Mutational analysis of a nanobody against a cytoplasmic protein from Citricoccus

Target, a Citricoccus cytoplasmic protein or possibly one domain of it: MSQDPTETDGDLYATIFENEKVRVLEYRDTPGTRTHKHHHGDSLMVTLSDFQREITVAGSTRPVPLAANQVQWLPAQDHVGHNVGTTDTHVLFVELK

Starting nanobody (VHH), numbered sequentially along the chain: QVQLVESGGGLVQAGGSLRLSCAASGRISSKGFMGWFRQAPGKEREFVAAILWSSGSTYYADSVKGRFTISRDNAKNTVYLQMNSLKPEDTAVYYCAAIEHKDGSNVFDIDYYWGQGTQVTVSS

Predicted structure:
């Protein structure tokens, strides 16, 4: 089963760095964009834009409003993301191997 | 610790306007948001609008886009909600909120600080 974000949503996720310790994904979208369901491993989420998203995990939807230039932990999960704000989402995910 | 006091609620006819105010005492984080939520009888509290305190970037629920405008006055530590073209469906208790992420743990660890709410009633 392929739930990797670069396969499910390859137009939104790009690998920008990878070595034996980490993979860094760059994520970009625009207001209204909704992803397919995909899997993130444990990662640091680094915001490069202000945004408001809704994240759905196992049918439960939660708001995730974030300012630019924040670093937050994202525990491993399957989710769907939805940009519900008026700004683009621009985020780096530093995935730990 | 921030304390929030709402004002400006009341009874208004459909099609009318109201302006809500929320004064914050205490410091609002530059990376924090302030906003408005509402709760109708028998329903869960729902998001209405938010504004990022530092930049003024705004966010709206679909049900209020084009009718409601959120704004802020940093000098007065106050956020406003201008509600135009009000509908009976907008009837609810409106809660001011300050929204901040907890430092460094989990993207879903969000602190909400709530006001006591102000009633908005829209008659047909």
């Amino acid at each position: 089963m392929s739930q990797d974000p670069t396969e499910t949503d390859g137009d939104l996720y790009a690998t920008i760095f990878e070595n034996e310790k980490v993979r860094v994904l760059e994520y970009r979208d625009t207001p209204g964009t909704r992803t397919h369901k995909h899997h993130h491993g444990d990662s640091l989420m680094v915001t490069l834009s202000d945004f408001q998203r809704e994240i759905t995990v196992a049918g439960s939807t939660r708001p995730v409003p974030l300012a630019a230039n924040q670093v937050q932990w994202l525990p491993a999960q399957d989710h769907v993301g939805h940009n519900v704000g008026t700004t683009d989402t621009h985020v780096l995910f530093v995935e730990l191997k | 610790q921030v304390q929030l006091v709402e004002s400006g609620g009341g009874l208004v006819q459909a099609g009318g306007s109201l302006r809500l105010s929320c004064a914050a005492s205490g410091r609002i984080s530059s990376k924090g948001f302030m906003g408005w939520f509402r709760q109708a009888p028998g329903k869960e509290r729902e998001f209405v609008a938010a504004i990022l305190w530092s930049s003024g970037s705004t966010y709206y629920a679909d049900s209020v886009k084009g009718r409601f405008t959120i704004s802020r006055d940093n000098a007065k530590n106050t956020v406003y909600l201008q509600m135009n073209s009000l509908k009976p469906e907008d009837t609810a208790v409106y809660y001011c909120a300050a929204i901040e992420h907890k430092d460094g743990s989990n993207v879903f660890d969000i602190d909400y600080y709530w006001g006591q709410g102000t009633q908005v009633t829209v008659s047909s």

All structures and effects on binding reported here were computed, and none was measured.

1. His101Leu was predicted to impair binding. In the starting design, the first incumbent, this CDR3 histidine lay against the target's Pro65 and Leu66 and hydrogen-bonded to the Pro65 backbone. Leucine cannot form that side-chain bond, which may explain why the variant could not be placed reliably on the target.

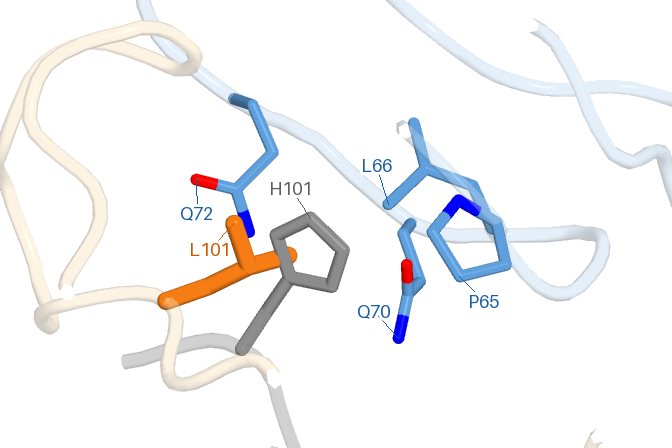
His101Leu near Pro65, Leu66, Gln70 and Gln72, with the old side chain in gray, the new one in orange and target residues in blue. Throughout, dashed lines are the polar contacts of just the one model drawn; the text goes by what most predictions agree on, which may be fewer bonds.

2. Ser55Tyr gave weaker predicted binding than the incumbent. The CDR2 serine had only grazed the target's Asp50, and with tyrosine no dependable complex emerged. A rigid aromatic ring was perhaps hard to accommodate beside the carboxylate.

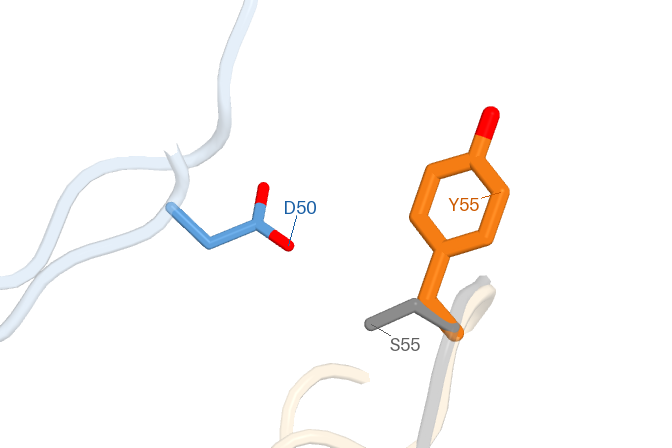
Ser55Tyr beside the target's Asp50.

3. The Phe33Leu change seemed to hurt in the model. The CDR1 phenylalanine had rested on the target's Pro65 and Leu66, whereas leucine left the binding geometry uncertain. Flat rings stack well on proline, and a shorter, branched side chain may have covered this surface poorly.

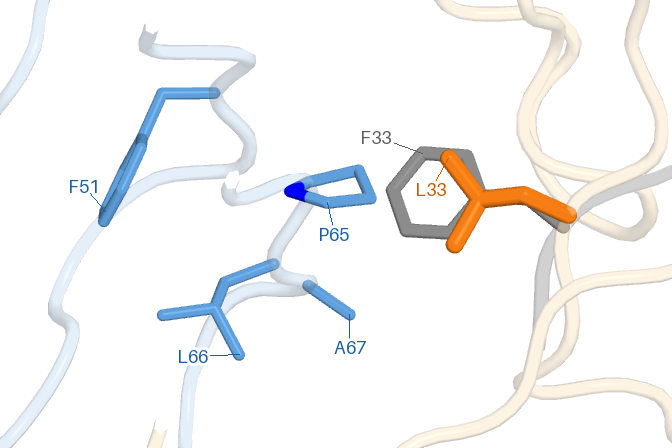
Phe33Leu with target residues Phe51, Pro65, Leu66 and Ala67.

4. Ser105Val probably impaired binding, according to the prediction. This CDR3 serine made only marginal contact with the target's Gln72 and Trp73, too little to explain why the variant had no well-defined pose. Valine's branching may have disturbed the loop.

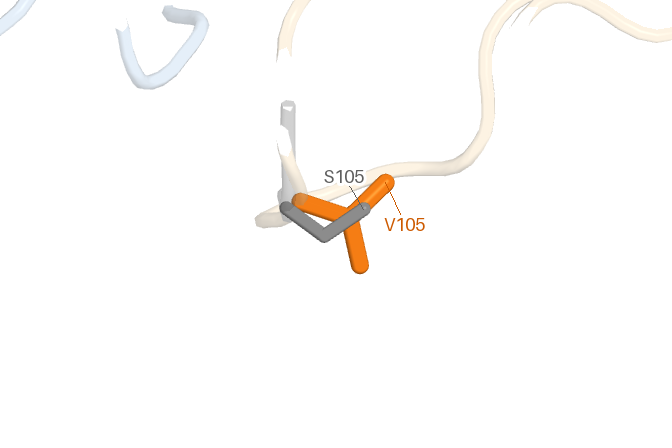
Ser105Val, with no target residue close enough to be drawn.

5. Phe33Met/Tyr59Leu was computed to be roughly equivalent to the incumbent, which was retained. Met33 kept the contacts with the target's Pro65 and Leu66 and added Ala67. In CDR2, Tyr59 had lain against target Gln52, whereas Leu59 met Asp50, Phe51 and Pro65. The binder's Val107 gained Leu66 and Leu74, while its Lys31 lost Gln70. Gains and losses may have cancelled, but the two mutations could not be judged separately.

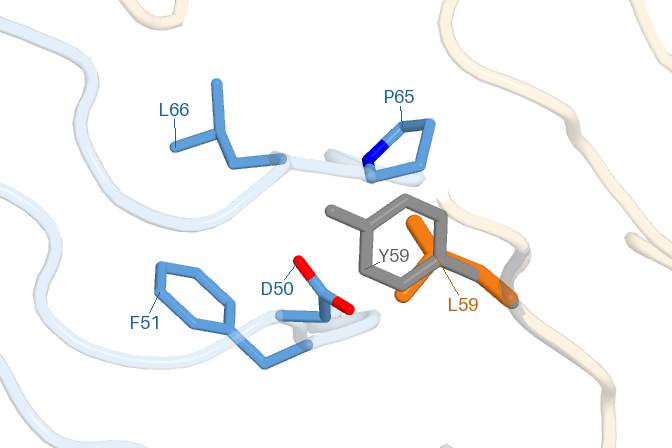
Tyr59Leu near the target's Asp50, Phe51, Pro65 and Leu66, with the old binder laid onto the new pose.

6. The His101Thr/Ser105Asn pair appeared to hurt predicted binding. No credible pose replaced the contacts of His101 with the target's Pro65 and Leu66, or the faint ones of Ser105 with Gln72 and Trp73. Threonine may have been too short to stand in for histidine, although either CDR3 mutation could have been responsible.

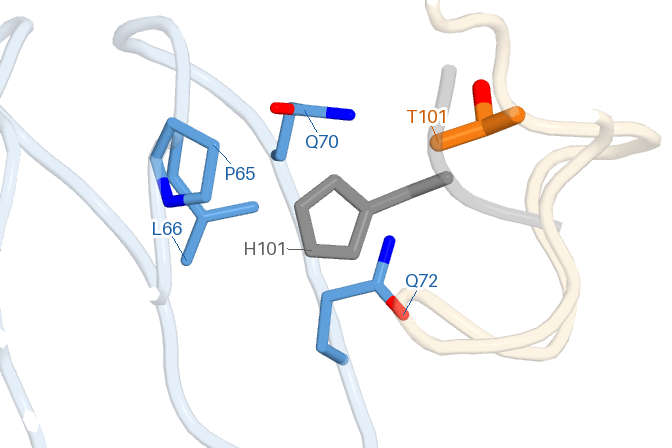
His101Thr near the target's Pro65, Leu66, Gln70 and Gln72, with the variant laid onto the earlier design's pose.

7. Ile110Leu probably made no difference to modelled binding and was not adopted. The CDR3 isoleucine had skimmed the target's Pro63, Val64 and Pro65, while leucine settled against Pro65. The two isomers apparently suited this nonpolar stretch about equally.

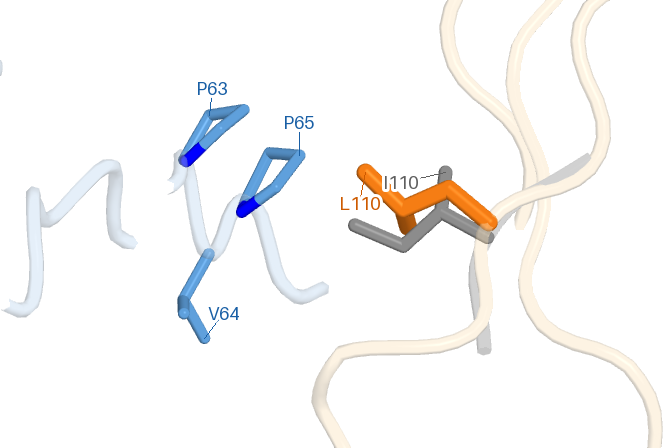
Ile110Leu alongside the target's Pro63, Val64 and Pro65.

8. Against the incumbent, Asn106Leu was predicted to bind more weakly. The CDR3 asparagine had leaned on the target's Pro75, and the variant could not be positioned with confidence. Leucine would ordinarily suit a proline neighbour, so that contact did not explain the result.

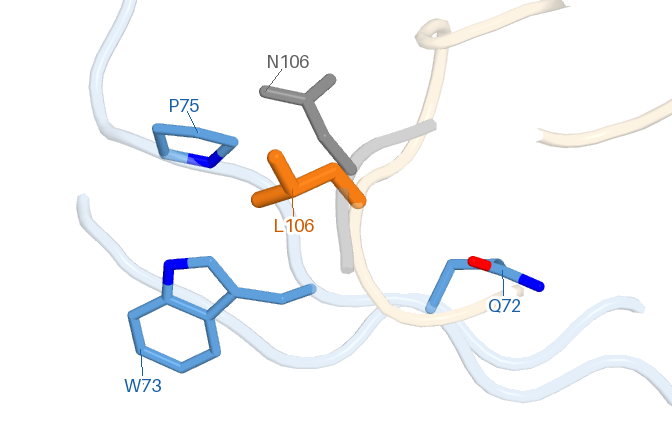
Asn106Leu near the target's Gln72, Trp73 and Pro75.

9. The Lys31Tyr change seemed detrimental in the calculations. The CDR1 lysine had lain along the target's Gln70, but tyrosine yielded no trustworthy arrangement. A flexible chain with a polar tip may have fitted this site more readily than a bulky ring.

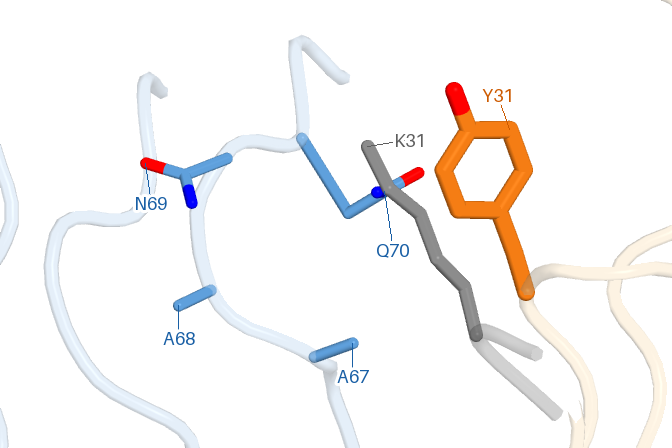
Lys31Tyr with the target's Ala67, Ala68, Asn69 and Gln70.

10. Tyr59Trp was predicted to improve binding and became the incumbent. Tryptophan preserved tyrosine's contact with the target's Gln52 and extended to Phe51 and Gly85, suggesting that the larger indole made better use of this surface. In CDR3, backbone hydrogen bonds also appeared from the binder's Lys102 to target Gln72 and from Gly104 to Val71.

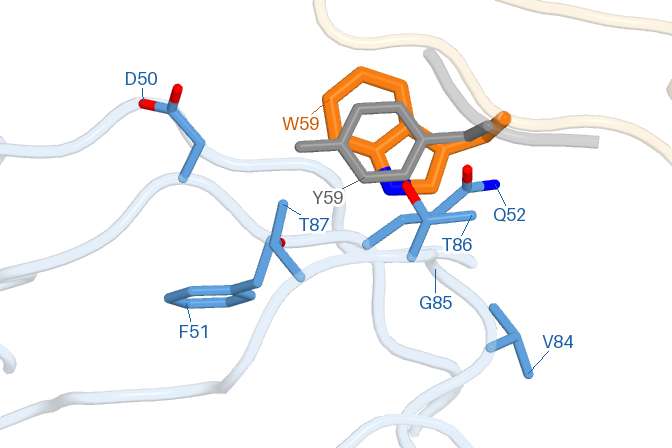
Tyr59Trp amid the target's Asp50, Phe51, Gln52 and Val84 to Thr87.

11. Trp59Tyr/His101Asn was far weaker than the incumbent in predicted binding. Trp59 had covered the target's Phe51, Gln52 and Gly85, and His101 had touched Leu66 and bonded to the Pro65 backbone. The variant had no convincing pose. Because the starting design did have one with Tyr59, that loss pointed to Asn101, which can hydrogen-bond but lacks histidine's ring.

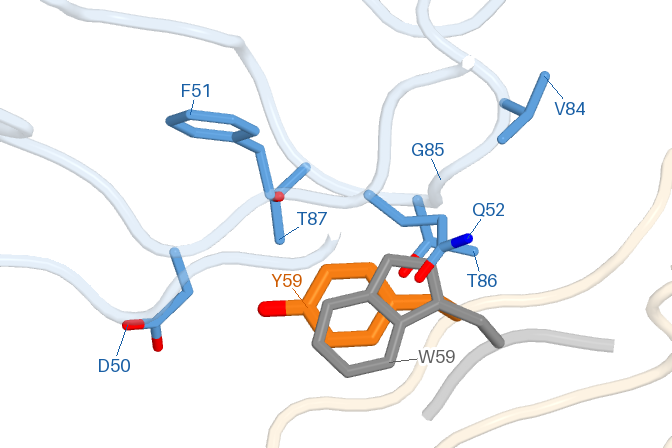
Trp59Tyr with the target's Asp50, Phe51, Gln52 and Val84 to Thr87.

12. Asn106Leu, now made alongside Trp59, again seemed to hurt modelled binding. This time a complex was resolved, with leucine keeping the target's Pro75 and adding Trp73, but the backbone hydrogen bond between the binder's Thr58 and target Thr86 disappeared. The extra nonpolar contact may have come at the cost of a shift in the nanobody's position.

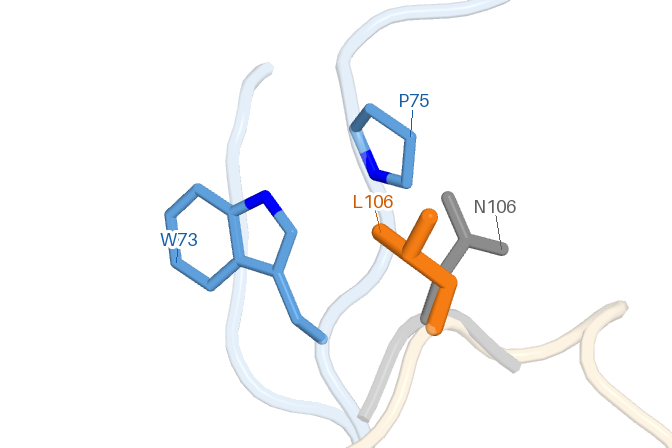
Asn106Leu beside the target's Trp73 and Pro75.

13. Phe33His probably improved binding, as modelled, and was carried forward. Phenylalanine had contacted the target's Pro65 and Leu66. Histidine kept Pro65 and both touched and hydrogen-bonded to Gln52, which also gained a bond from the binder's Ser57. Trp59 exchanged target Gly85 for Pro63 and Val84. The imidazole plausibly served two purposes, offering a flat face to the proline and a polar edge to the glutamine.

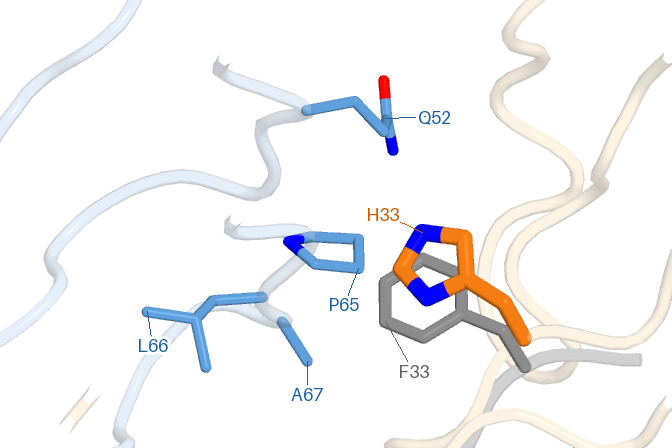
Phe33His with the target's Gln52, Pro65, Leu66 and Ala67.

14. Ser55Arg matched the incumbent in predicted binding, and serine was kept. By this stage Ser55 hydrogen-bonded to the target's Asp50, while arginine lay against the same residue and formed a salt bridge. The cost of desolvating and ordering a long, charged chain may have offset the attraction. Its flexibility could explain why it was tolerated where tyrosine earlier was not.

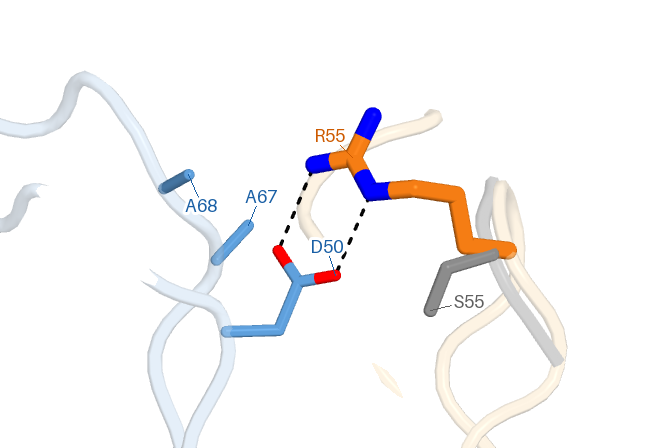
Ser55Arg near the target's Asp50, Ala67 and Ala68.

15. The Phe108Leu change appeared to hurt predicted binding severely. The CDR3 phenylalanine had spanned the target's Ile55, Arg62, Val64 and Gln77. Leucine retained only Ile55 and Arg62, with a backbone hydrogen bond to the latter. The binder's Ile99 and Ile110 gained contacts with Pro65 and Val64, respectively, but its Ser57, Lys102 and Gly104 lost their bonds to Gln52, Gln72 and Val71. The full ring therefore seemed to anchor the wider interface.

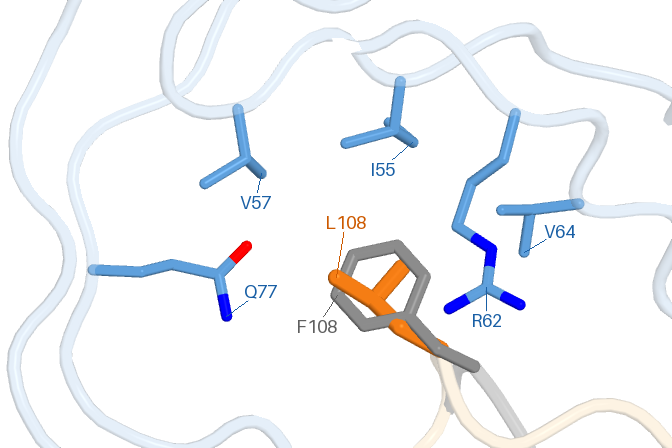
Phe108Leu among the target's Ile55, Val57, Arg62, Val64 and Gln77.

16. Ser105Met/Asn106Ile was predicted to impair binding greatly. In the incumbent, Ser105 hydrogen-bonded to the target's Gln72 and paired backbone to backbone with Trp73, while Asn106 met Pro75. The variant could not be reliably placed. Neither mutation was isolated, but the result agreed with the earlier hydrophobic replacements at both positions.

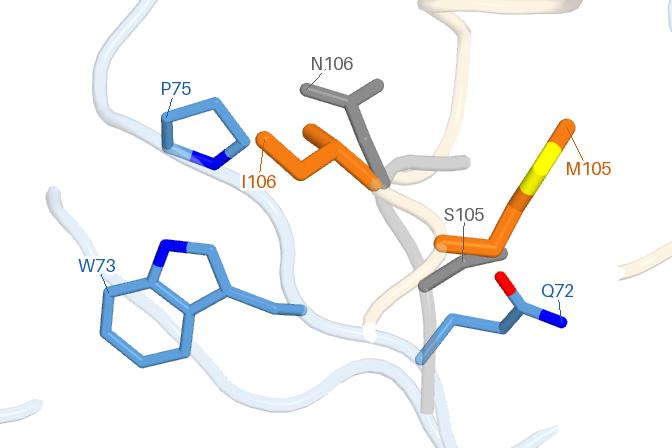
Ser105Met/Asn106Ile near the target's Gln72, Trp73 and Pro75.

17. Relative to the incumbent, Asp103Gln/Tyr112Arg had much weaker computed binding. Both CDR3 positions were peripheral: residue 103 brushed the target's Val71 and Gln72 before and after, losing a slight contact with Gln70, and residue 112 stayed at the fringe of Pro63. Yet the binder's His33 and Ser57 lost their bonds to Gln52, and Trp59 lost Pro63. The local contacts did not account for this, and a change in loop shape or charge remained only a possibility.

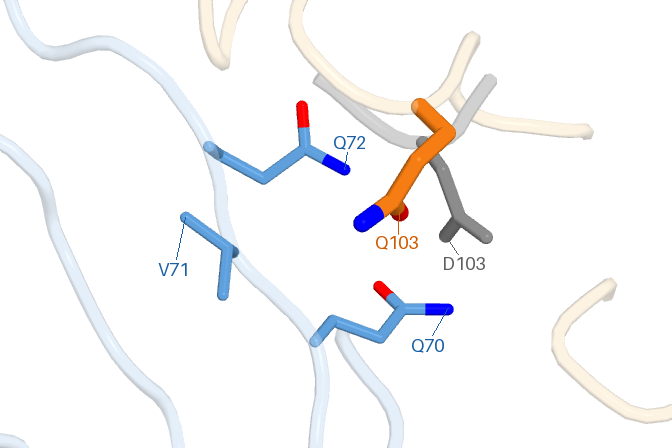
Asp103Gln beside the target's Gln70, Val71 and Gln72.

18. The Met34Ile change seemed to help in the model and gave the next incumbent. Neither side chain at this CDR1 position touched the target consistently, and the only contact change was a loss, between the binder's Val107 and target Leu74. The contacts thus left the gain unexplained. Residue 34 usually faces the nanobody core, where isoleucine might have steadied the neighbouring His33.

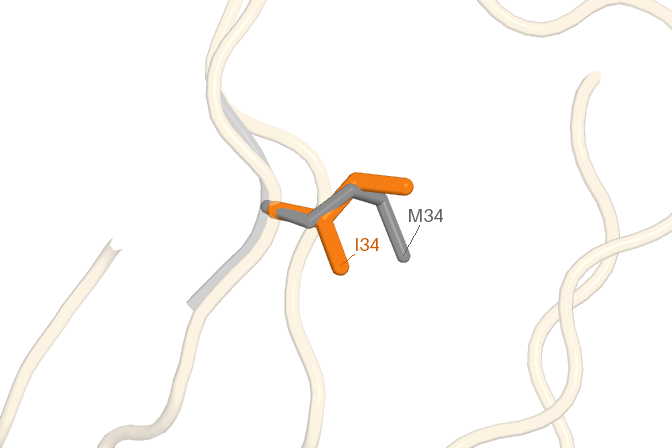
Met34Ile, with no target residue near enough to be shown.

19. Gly32Ser/Ile110Leu probably improved binding, by the same calculations, and was adopted. Residue 32 in CDR1 had no persistent target contact as either glycine or serine. Ile110 had touched the target's Pro63 and Pro65, whereas leucine kept only Pro65, and the binder's His33 regained Leu66. Serine may have restrained CDR1, and Ile110Leu alone had been neutral earlier. That test had a different background, however, so neither mutation could be credited on its own.

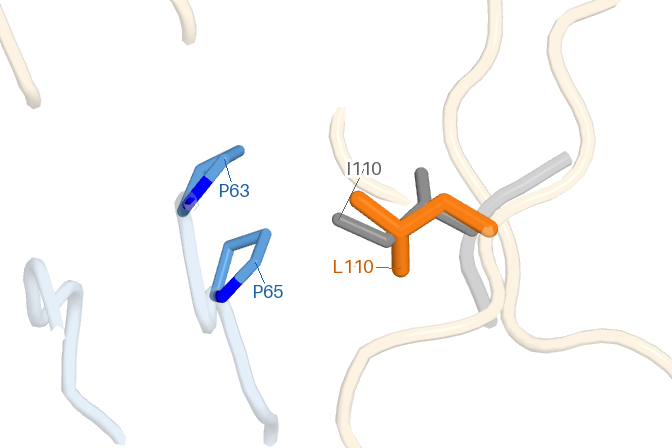
Ile110Leu with the target's Pro63 and Pro65.

The best design overall carried Gly32Ser/Phe33His/Met34Ile/Tyr59Trp/Ile110Leu. Its interface was modelled with confidence, and its predicted binding was far better than that of the starting nanobody.

Final sequence: QVQLVESGGGLVQAGGSLRLSCAASGRISSKSHIGWFRQAPGKEREFVAAILWSSGSTWYADSVKGRFTISRDNAKNTVYLQMNSLKPEDTAVYYCAAIEHKDGSNVFDLDYYWGQGTQVTVSS

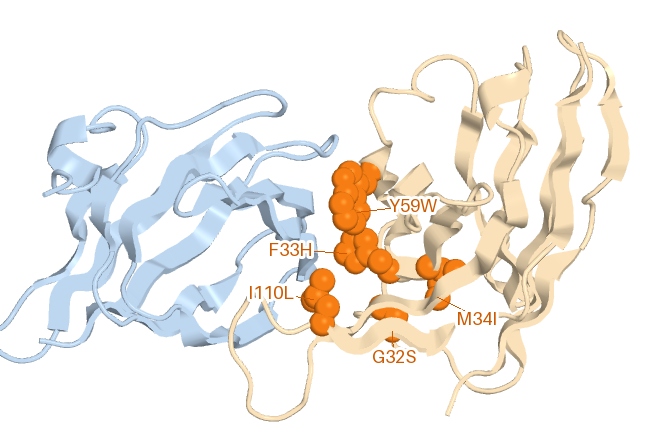
The final complex, with the target in pale blue, the binder in pale orange and side chains that differ from the start as orange spheres.

The predictions favored a binder that covered the target's Pro63 to Ala67 strand while hydrogen-bonding to Asp50 and Gln52. Rings were preferred at three binder positions: Phe108 across Ile55, Arg62, Val64 and Gln77; Trp59 across Gln52, Pro63, Pro65 and Val84; and His33, which combined nonpolar contact with a bond to Gln52. Histidine also fared best at 101, although in the final model it lay against Leu66 and Gln72 without its original hydrogen bond. Serines at 55 and 57 supplied bonds to Asp50, and arginine at 55 offered no advantage. Val107, never mutated, met Met45, Val64 and Gln72 and paired with the Trp73 backbone, flanked by the small, polar Ser105 and Asn106. Isoleucine was favored at 34, away from the target, as was Ser32 in combination with Leu110.

The predictions disfavored tyrosine at 31 or 55, leucine at 33, 101 or 108, hydrophobic replacements at 105 and 106, and the Asp103Gln/Tyr112Arg pair. Added hydrophobic contact was not enough in itself, and the weaker designs that kept a defined pose had all lost hydrogen bonds elsewhere in the interface.